# Mutating a nanobody against an Alteromonas toxin

A tryptophan on a helix is the most distinctive residue of this site on the target, a toxin from Alteromonas. Around it lie aliphatic side chains, a tyrosine and several acidic residues.

Target sequence: MHITISNLAKEDLIDIWLYGHKVWDESLADRYLDGLYDAISLLSSNPYRYPEYQDKNVAPFRLMPIKNHLIAYEVSGSNIFIVRVLHESMDTVSRMSVSSRPSE

Starting nanobody (VHH): QWQLVESGGGLVQAGGSLRLSCTASGFTISELTNGWYRQTAGNEREWVAFIGLGGSTHYADSVKGRFTISRDNAKNTVYLQMNSLKPEDTAVYYCAAYDVRFGPRRAGLYIYWGQGTPVTVSS

Folding the sequences together gives this model.
Amino acid sequence: MHITISNLAKEDLIDIWLYGHKVWDESLADRYLDGLYDAISLLSSNPYRYPEYQDKNVAPFRLMPIKNHLIAYEVSGSNIFIVRVLHESMDTVSRMSVSSRPSE
Amino acid sequence: QWQLVESGGGLVQAGGSLRLSCTASGFTISELTNGWYRQTAGNEREWVAFIGLGGSTHYADSVKGRFTISRDNAKNTVYLQMNSLKPEDTAVYYCAAYDVRFGPRRAGLYIYWGQGTPVTVSS
């Protein structure tokens, strides 16, 4: 399985690191992101573990909960596409509806 | 060989302007997210500005309305236009490029830093 990260998901990850760096410290922010990356990497072994979220206004996606975040992703053939990385308190439908997946 | 090189720093009087440049070699700047940071002696680096892969721009509150980040893909360069400079803007300015990868060994956020360019704003 090949993992690709959307532009918006890359920005989400950077925002998470910047927030963690501000409110904790650099070491804790790095370790938090390492945990997110480890969880994402494990999707290669079992990409269908999490069910599809069904909403009429957005393309289907799957949600992997990890720490205080949700990894929104899609599976297509042998590819895993990371769409967003959302804080668990965010409005997932709203954030996925405004997801700019311009090259998708 | 990946490298970021800043230029354009110097001495300027308050109210003046400077344009910092950050030129990438060994990679295409528009394929990465870019930012500017600044650091005063004895302090941690402070985030200043960020330009996303799609061209969206974000600024720290202390510089919003005065600083503009932009990118020239043909020159493989990111700019920080600094207007209405204040003595509080005195710092060493660093360019950063953020590389989010998933590889066989380790996924991660990798930050490439420039050497820094000093900016002094005199009152």

All structures and outcomes here are computed, and none rests on a binding measurement. Numbering is sequential along each chain and follows no antibody scheme. Mutations are always in the binder, and target residues are labelled as such.

## Round 1: Y98->F/L109->F

In CDR3, Y98 rests on target I14, while L109 contacts target W17 and L33 and has a backbone hydrogen bond to target Y37. The predicted effect is negative. No reliable binding mode emerges, so contacts cannot say whether the lost hydroxyl or the added ring is responsible.

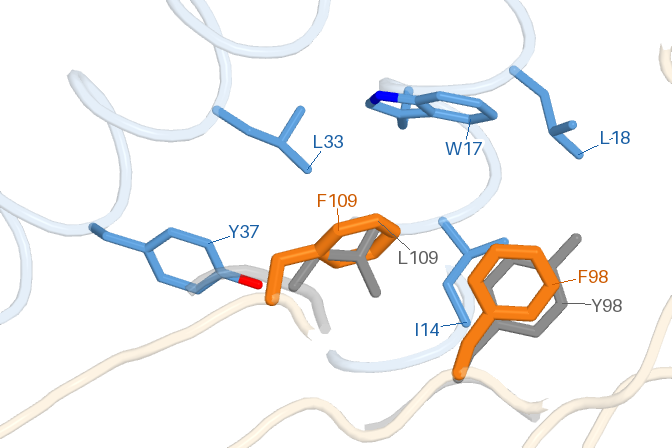
Y98->F/L109->F, with old side chains gray, new ones orange, and target I14, W17, L33 and Y37 blue. The close-ups each come from a single predicted structure, whose polar contacts are dashed; the discussion ignores those that don't recur across predictions.

## Round 2: L53->T/V100->I

L53 in CDR2 lies against target N7 and K10, with a backbone hydrogen bond to target E11. V100 in CDR3 touches target K10, I14 and Y37. The pair is expected to reduce affinity. The variant's placement is uncertain, but the shorter threonine may lose leucine's packing.

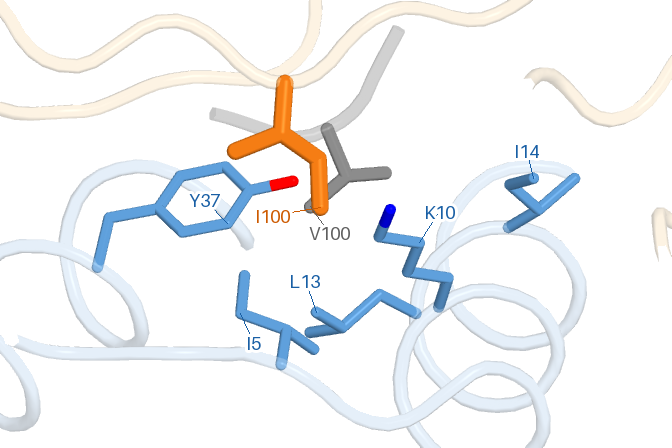
V100->I, overlaid on the earlier pose, near target K10, L13, I14 and Y37.

## Round 3: V100->I/F102->I/G103->V

V100 sits on target K10, I14 and Y37, and nearby F102 reaches target I3, I5, Y37 and I40. G103 has no stable partner. Predicted affinity falls, and the model settles on no clear complex. Three β-branched residues so close together may restrict CDR3.

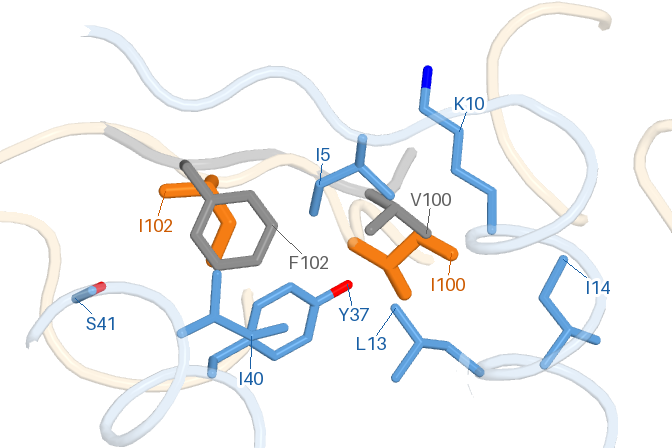
V100->I/F102->I beside target I5, I14, Y37 and I40.

## Round 4: E31->D/A107->I/L109->P

E31 in CDR1 makes no lasting contact, A107 in CDR3 grazes target Y37, and L109 engages target W17, L33 and Y37. The predicted effect is negative. The new contacts are unresolved, though proline, being rigid and lacking an amide hydrogen, could disturb the backbone interaction at 109.

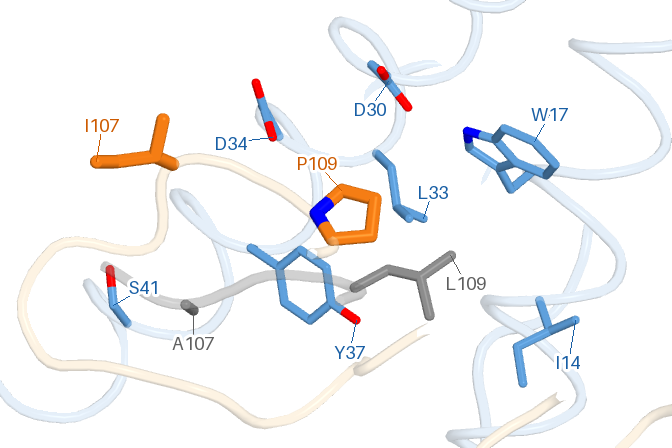
A107->I/L109->P with target W17, L33, D34 and Y37.

## Round 5: L53->T/G108->R

L53 meets target N7, K10 and E11, whereas G108 in CDR3 only brushes target Y37. These mutations are expected to reduce affinity, leaving the starting nanobody as the best design so far. No dependable pose results. Both variants with T53 fare worse, which casts suspicion on it without isolating it.

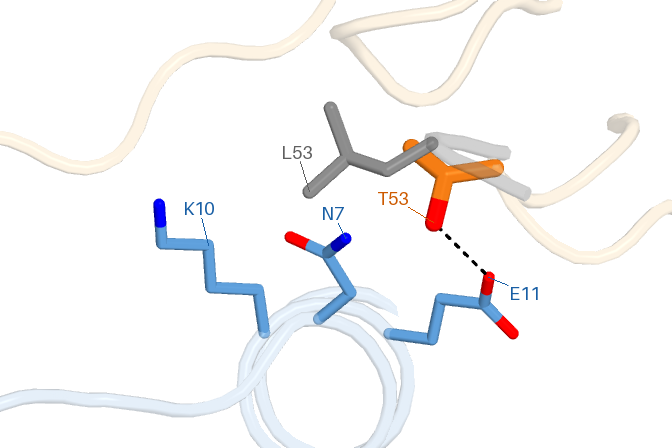
L53->T beside target N7, K10 and E11.

## Round 6: H58->R/V100->I/G108->R

H58 in CDR2 has no steady partner, V100 touches target K10, I14 and Y37, and G108 skims target Y37. The predicted effect is strongly positive, and all three mutations are carried forward in the best design so far.

The binder shifts. R58 forms a salt bridge with target D15, and R108 forms one with target D34 while lying against target D30. I100 nestles among target L13, I14 and L33. Elsewhere, Y98 gains target L18, F102 gains target K10 but loses target I40, and G103 makes a backbone hydrogen bond to target Y37.

The arginines plausibly secure acidic residues flanking the hydrophobic patch. Because I100 and R108 also occur in poorer variants, the gain may depend on R58 or on the combination.

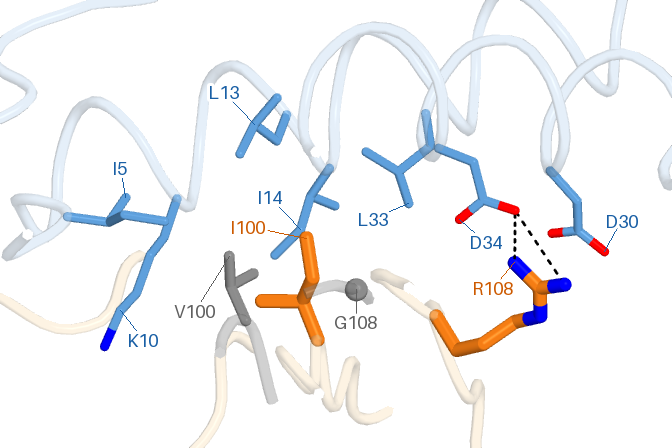
V100->I/G108->R with target L13, I14, D30, L33 and D34.

## Round 7: T33->V/L109->P

T33 in CDR1 lightly touches target E11 and I14, and L109 now rests on target I14 and W17. Against the round 6 design, predicted affinity drops sharply. No credible pose remains, and proline may again be distorting CDR3.

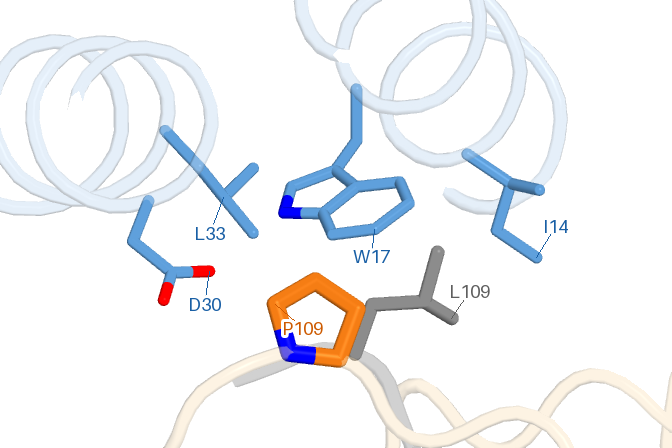
L109->P, overlaid on the earlier pose, near target I14 and W17.

## Round 8: R58->E/R108->I

R58 pairs with target D15, and R108 with target D34. Replacing them is expected to reduce affinity greatly. Although the complex is poorly defined, charge offers a likely reason: neither salt bridge can form, and E58 could repel target D15.

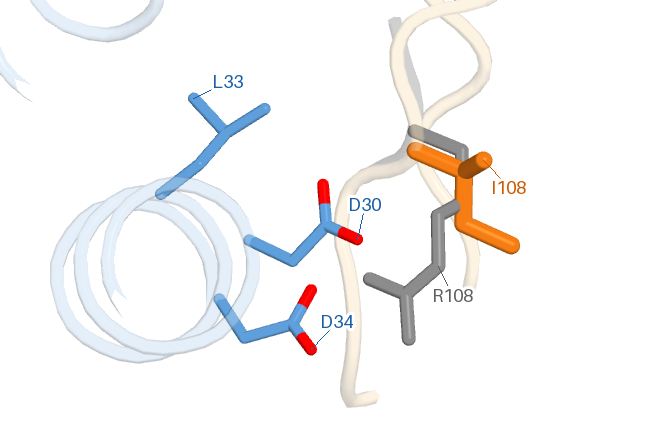
R108->I, overlaid on the earlier pose, near target D30, L33 and D34.

## Round 9: F50->I/L53->Y/F102->M

F50 in CDR2 has no persistent contact, L53 meets target N7, K10 and E11, and F102 lies among target I5, K10, L13 and Y37. The predicted effect is strongly negative.

In a shifted pose, I50 reaches target L18, and Y53 hydrogen-bonds to target N7 while keeping the backbone bond to target E11. However, M102 merely grazes target I3, I100 and A107 leave target L33, and G103 loses its bond to target Y37. The CDR2 gains apparently cannot offset a loosened CDR3.

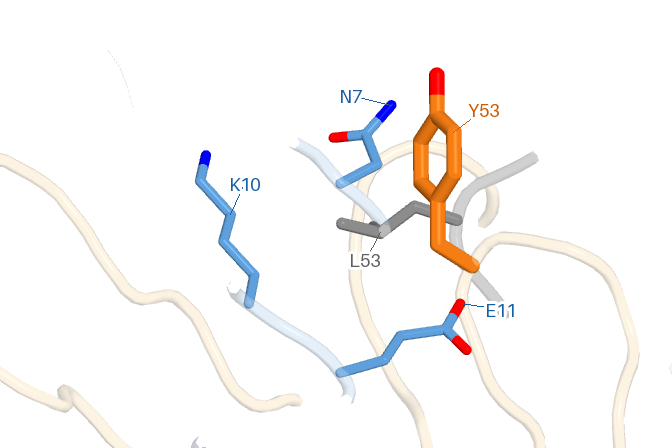
L53->Y beside target N7, K10 and E11.

## Round 10: E31->D/R101->V/F102->I

Neither E31 nor R101 steadily touches the toxin, while F102 contacts target I5, K10, L13 and Y37. A large loss of affinity is predicted, with no trustworthy pose. Isoleucine may be unable to span the surface that the ring covers.

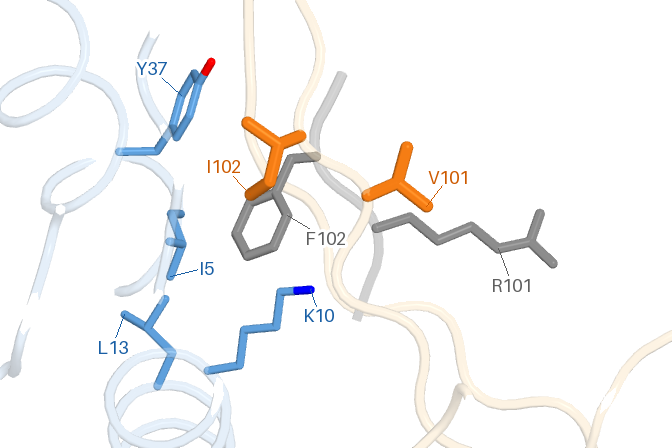
R101->V/F102->I with target I5, K10, L13 and Y37.

## Round 11: E31->D/Y98->A/R101->V

Of these residues, only Y98 has stable contacts, with target I14 and L18. The mutations are expected to reduce affinity markedly.

A98 just brushes target I14, and D31 and V101 stay unengaged. The binder's own framework Y37 gains target L18, but F102 loses target K10 and L13. Changing its neighbour at 101 may unsettle F102, though no mutation is tested alone.

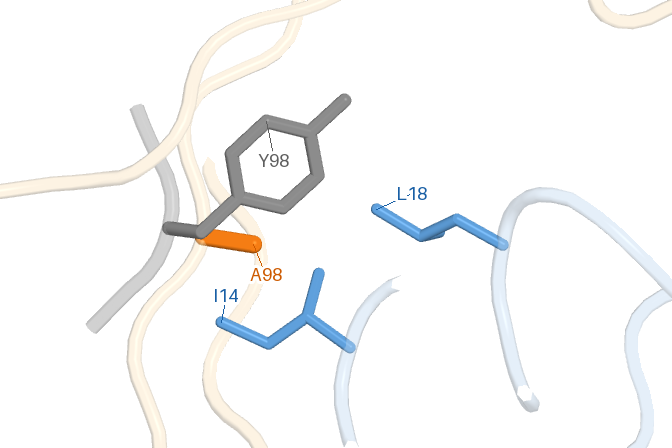
Y98->A beside target I14 and L18.

## Round 12: R58->I/Y98->P/I111->V

R58 pairs with target D15, Y98 covers target I14 and L18, and I111 in CDR3 leans on target W17. The predicted effect is large and negative. The binder cannot be placed reliably, perhaps because a salt bridge is lost and proline strains the base of CDR3.

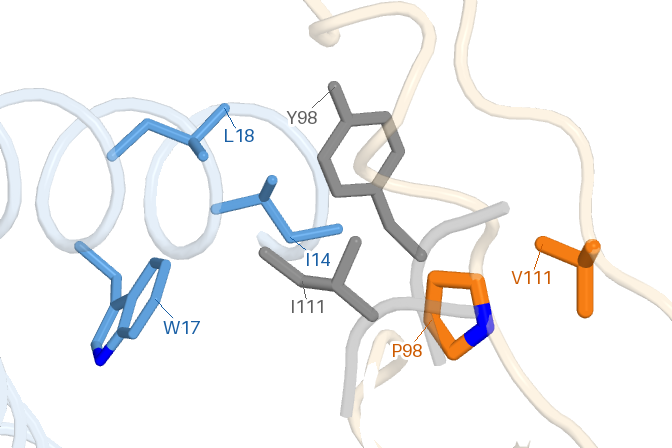
Y98->P/I111->V with target I14, W17 and L18.

## Round 13: R58->Y/F102->I/A107->I

R58 bridges to target D15, and F102 sits among target I5, K10, L13 and Y37. A107 fits against target L33 and Y37, with a backbone hydrogen bond to target D34. Modelled affinity falls steeply, and no clear pose appears. Lost charge, the missing ring at 102 and crowding at 107 could each contribute.

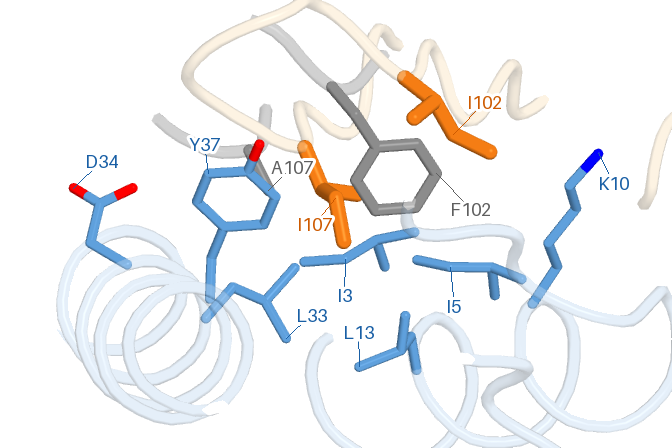
F102->I/A107->I near target I5, L13, L33, D34 and Y37.

## Round 14: L53->H/Y98->L/A107->N

L53 contacts target N7, K10 and E11; Y98 meets target I14 and L18; and A107 adjoins target L33, D34 and Y37. This set is expected to reduce affinity substantially. Its contacts are uncertain, but polar replacements at 53 and 107 may pack less well.

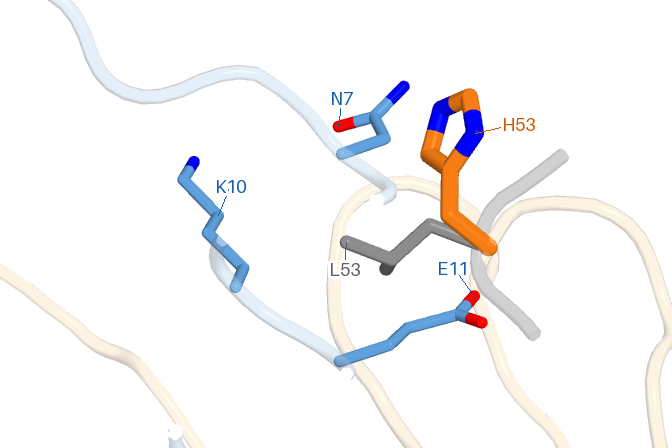
L53->H beside target N7, K10 and E11.

## Round 15: F50->Y/I111->F

F50 lacks a stable partner, and I111 rests on target W17. The predicted effect is strongly negative. A ring at 111 might crowd the tryptophan, but without a reliable pose the contacts offer no explanation.

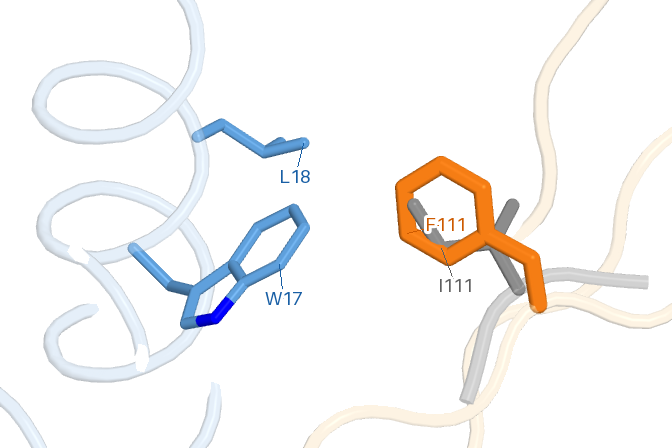
I111->F beside target W17 and L18.

## Round 16: Y98->A/L109->V

Y98 lies on target I14 and L18, and L109 on target I14 and W17. The pair is expected to enhance affinity over the round 6 design, and both mutations are kept.

V109 retains both partners, A98 only skims target I14, and F50 gains contact with target E11. Smaller side chains may let the surfaces settle together, although the contacts explain little. A98 also appears in round 11, which suggests either that its companions there cause the loss or that it needs V109.

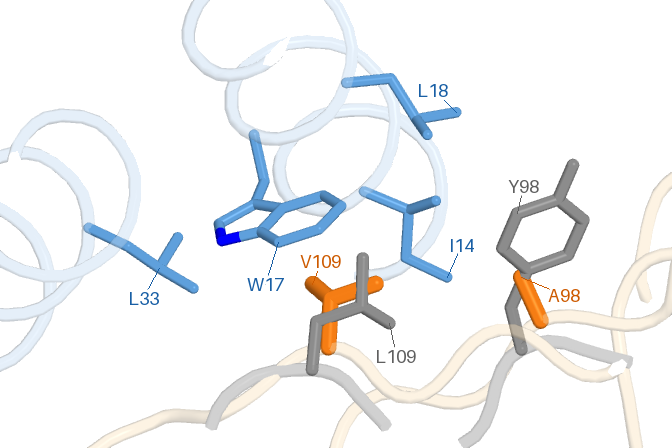
Y98->A/L109->V with target I14, W17, L18 and L33.

## The resulting design

The best design overall carries H58->R/Y98->A/V100->I/G108->R/L109->V. It is predicted to bind far better than the starting nanobody, with moderate confidence in the modelled interface.

Final sequence: QWQLVESGGGLVQAGGSLRLSCTASGFTISELTNGWYRQTAGNEREWVAFIGLGGSTRYADSVKGRFTISRDNAKNTVYLQMNSLKPEDTAVYYCAAADIRFGPRRARVYIYWGQGTPVTVSS

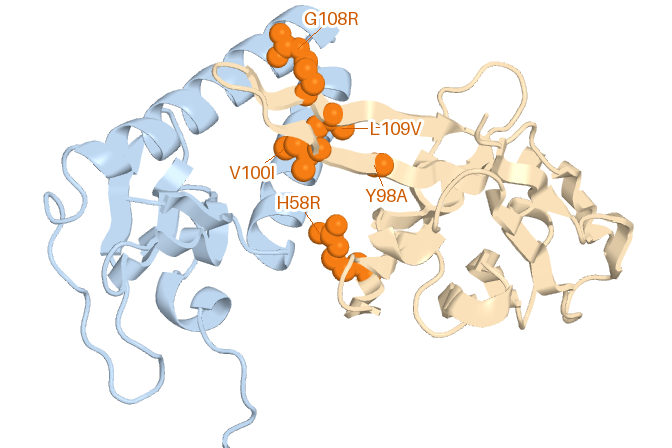
The final complex, with the target pale blue, the binder pale orange and side chains that differ from the start as orange spheres.

## What this target wants from a binder

The predictions favor a hydrophobic CDR3 supported by positive charges. Binder R58 pairs with target D15, and R108 with target D30 and D34. An aliphatic I100 covers target K10, L13, I14 and L33, and the aromatic F102 spans target I5, K10, L13 and Y37. Compact aliphatic residues, V109 and I111, meet target W17.

Small G103 and A107 allow backbone hydrogen bonds to target Y37 and D34, respectively. In CDR2, nonpolar F50 and L53 together cover target N7, K10 and E11. Position 98 needs no ring, at least alongside V109.

The predictions disfavor removing the arginines, replacing L53 or F102, enlarging A107 or I111, and placing proline at 98 or 109. Each of these cautions is inferred from mutations made in combination.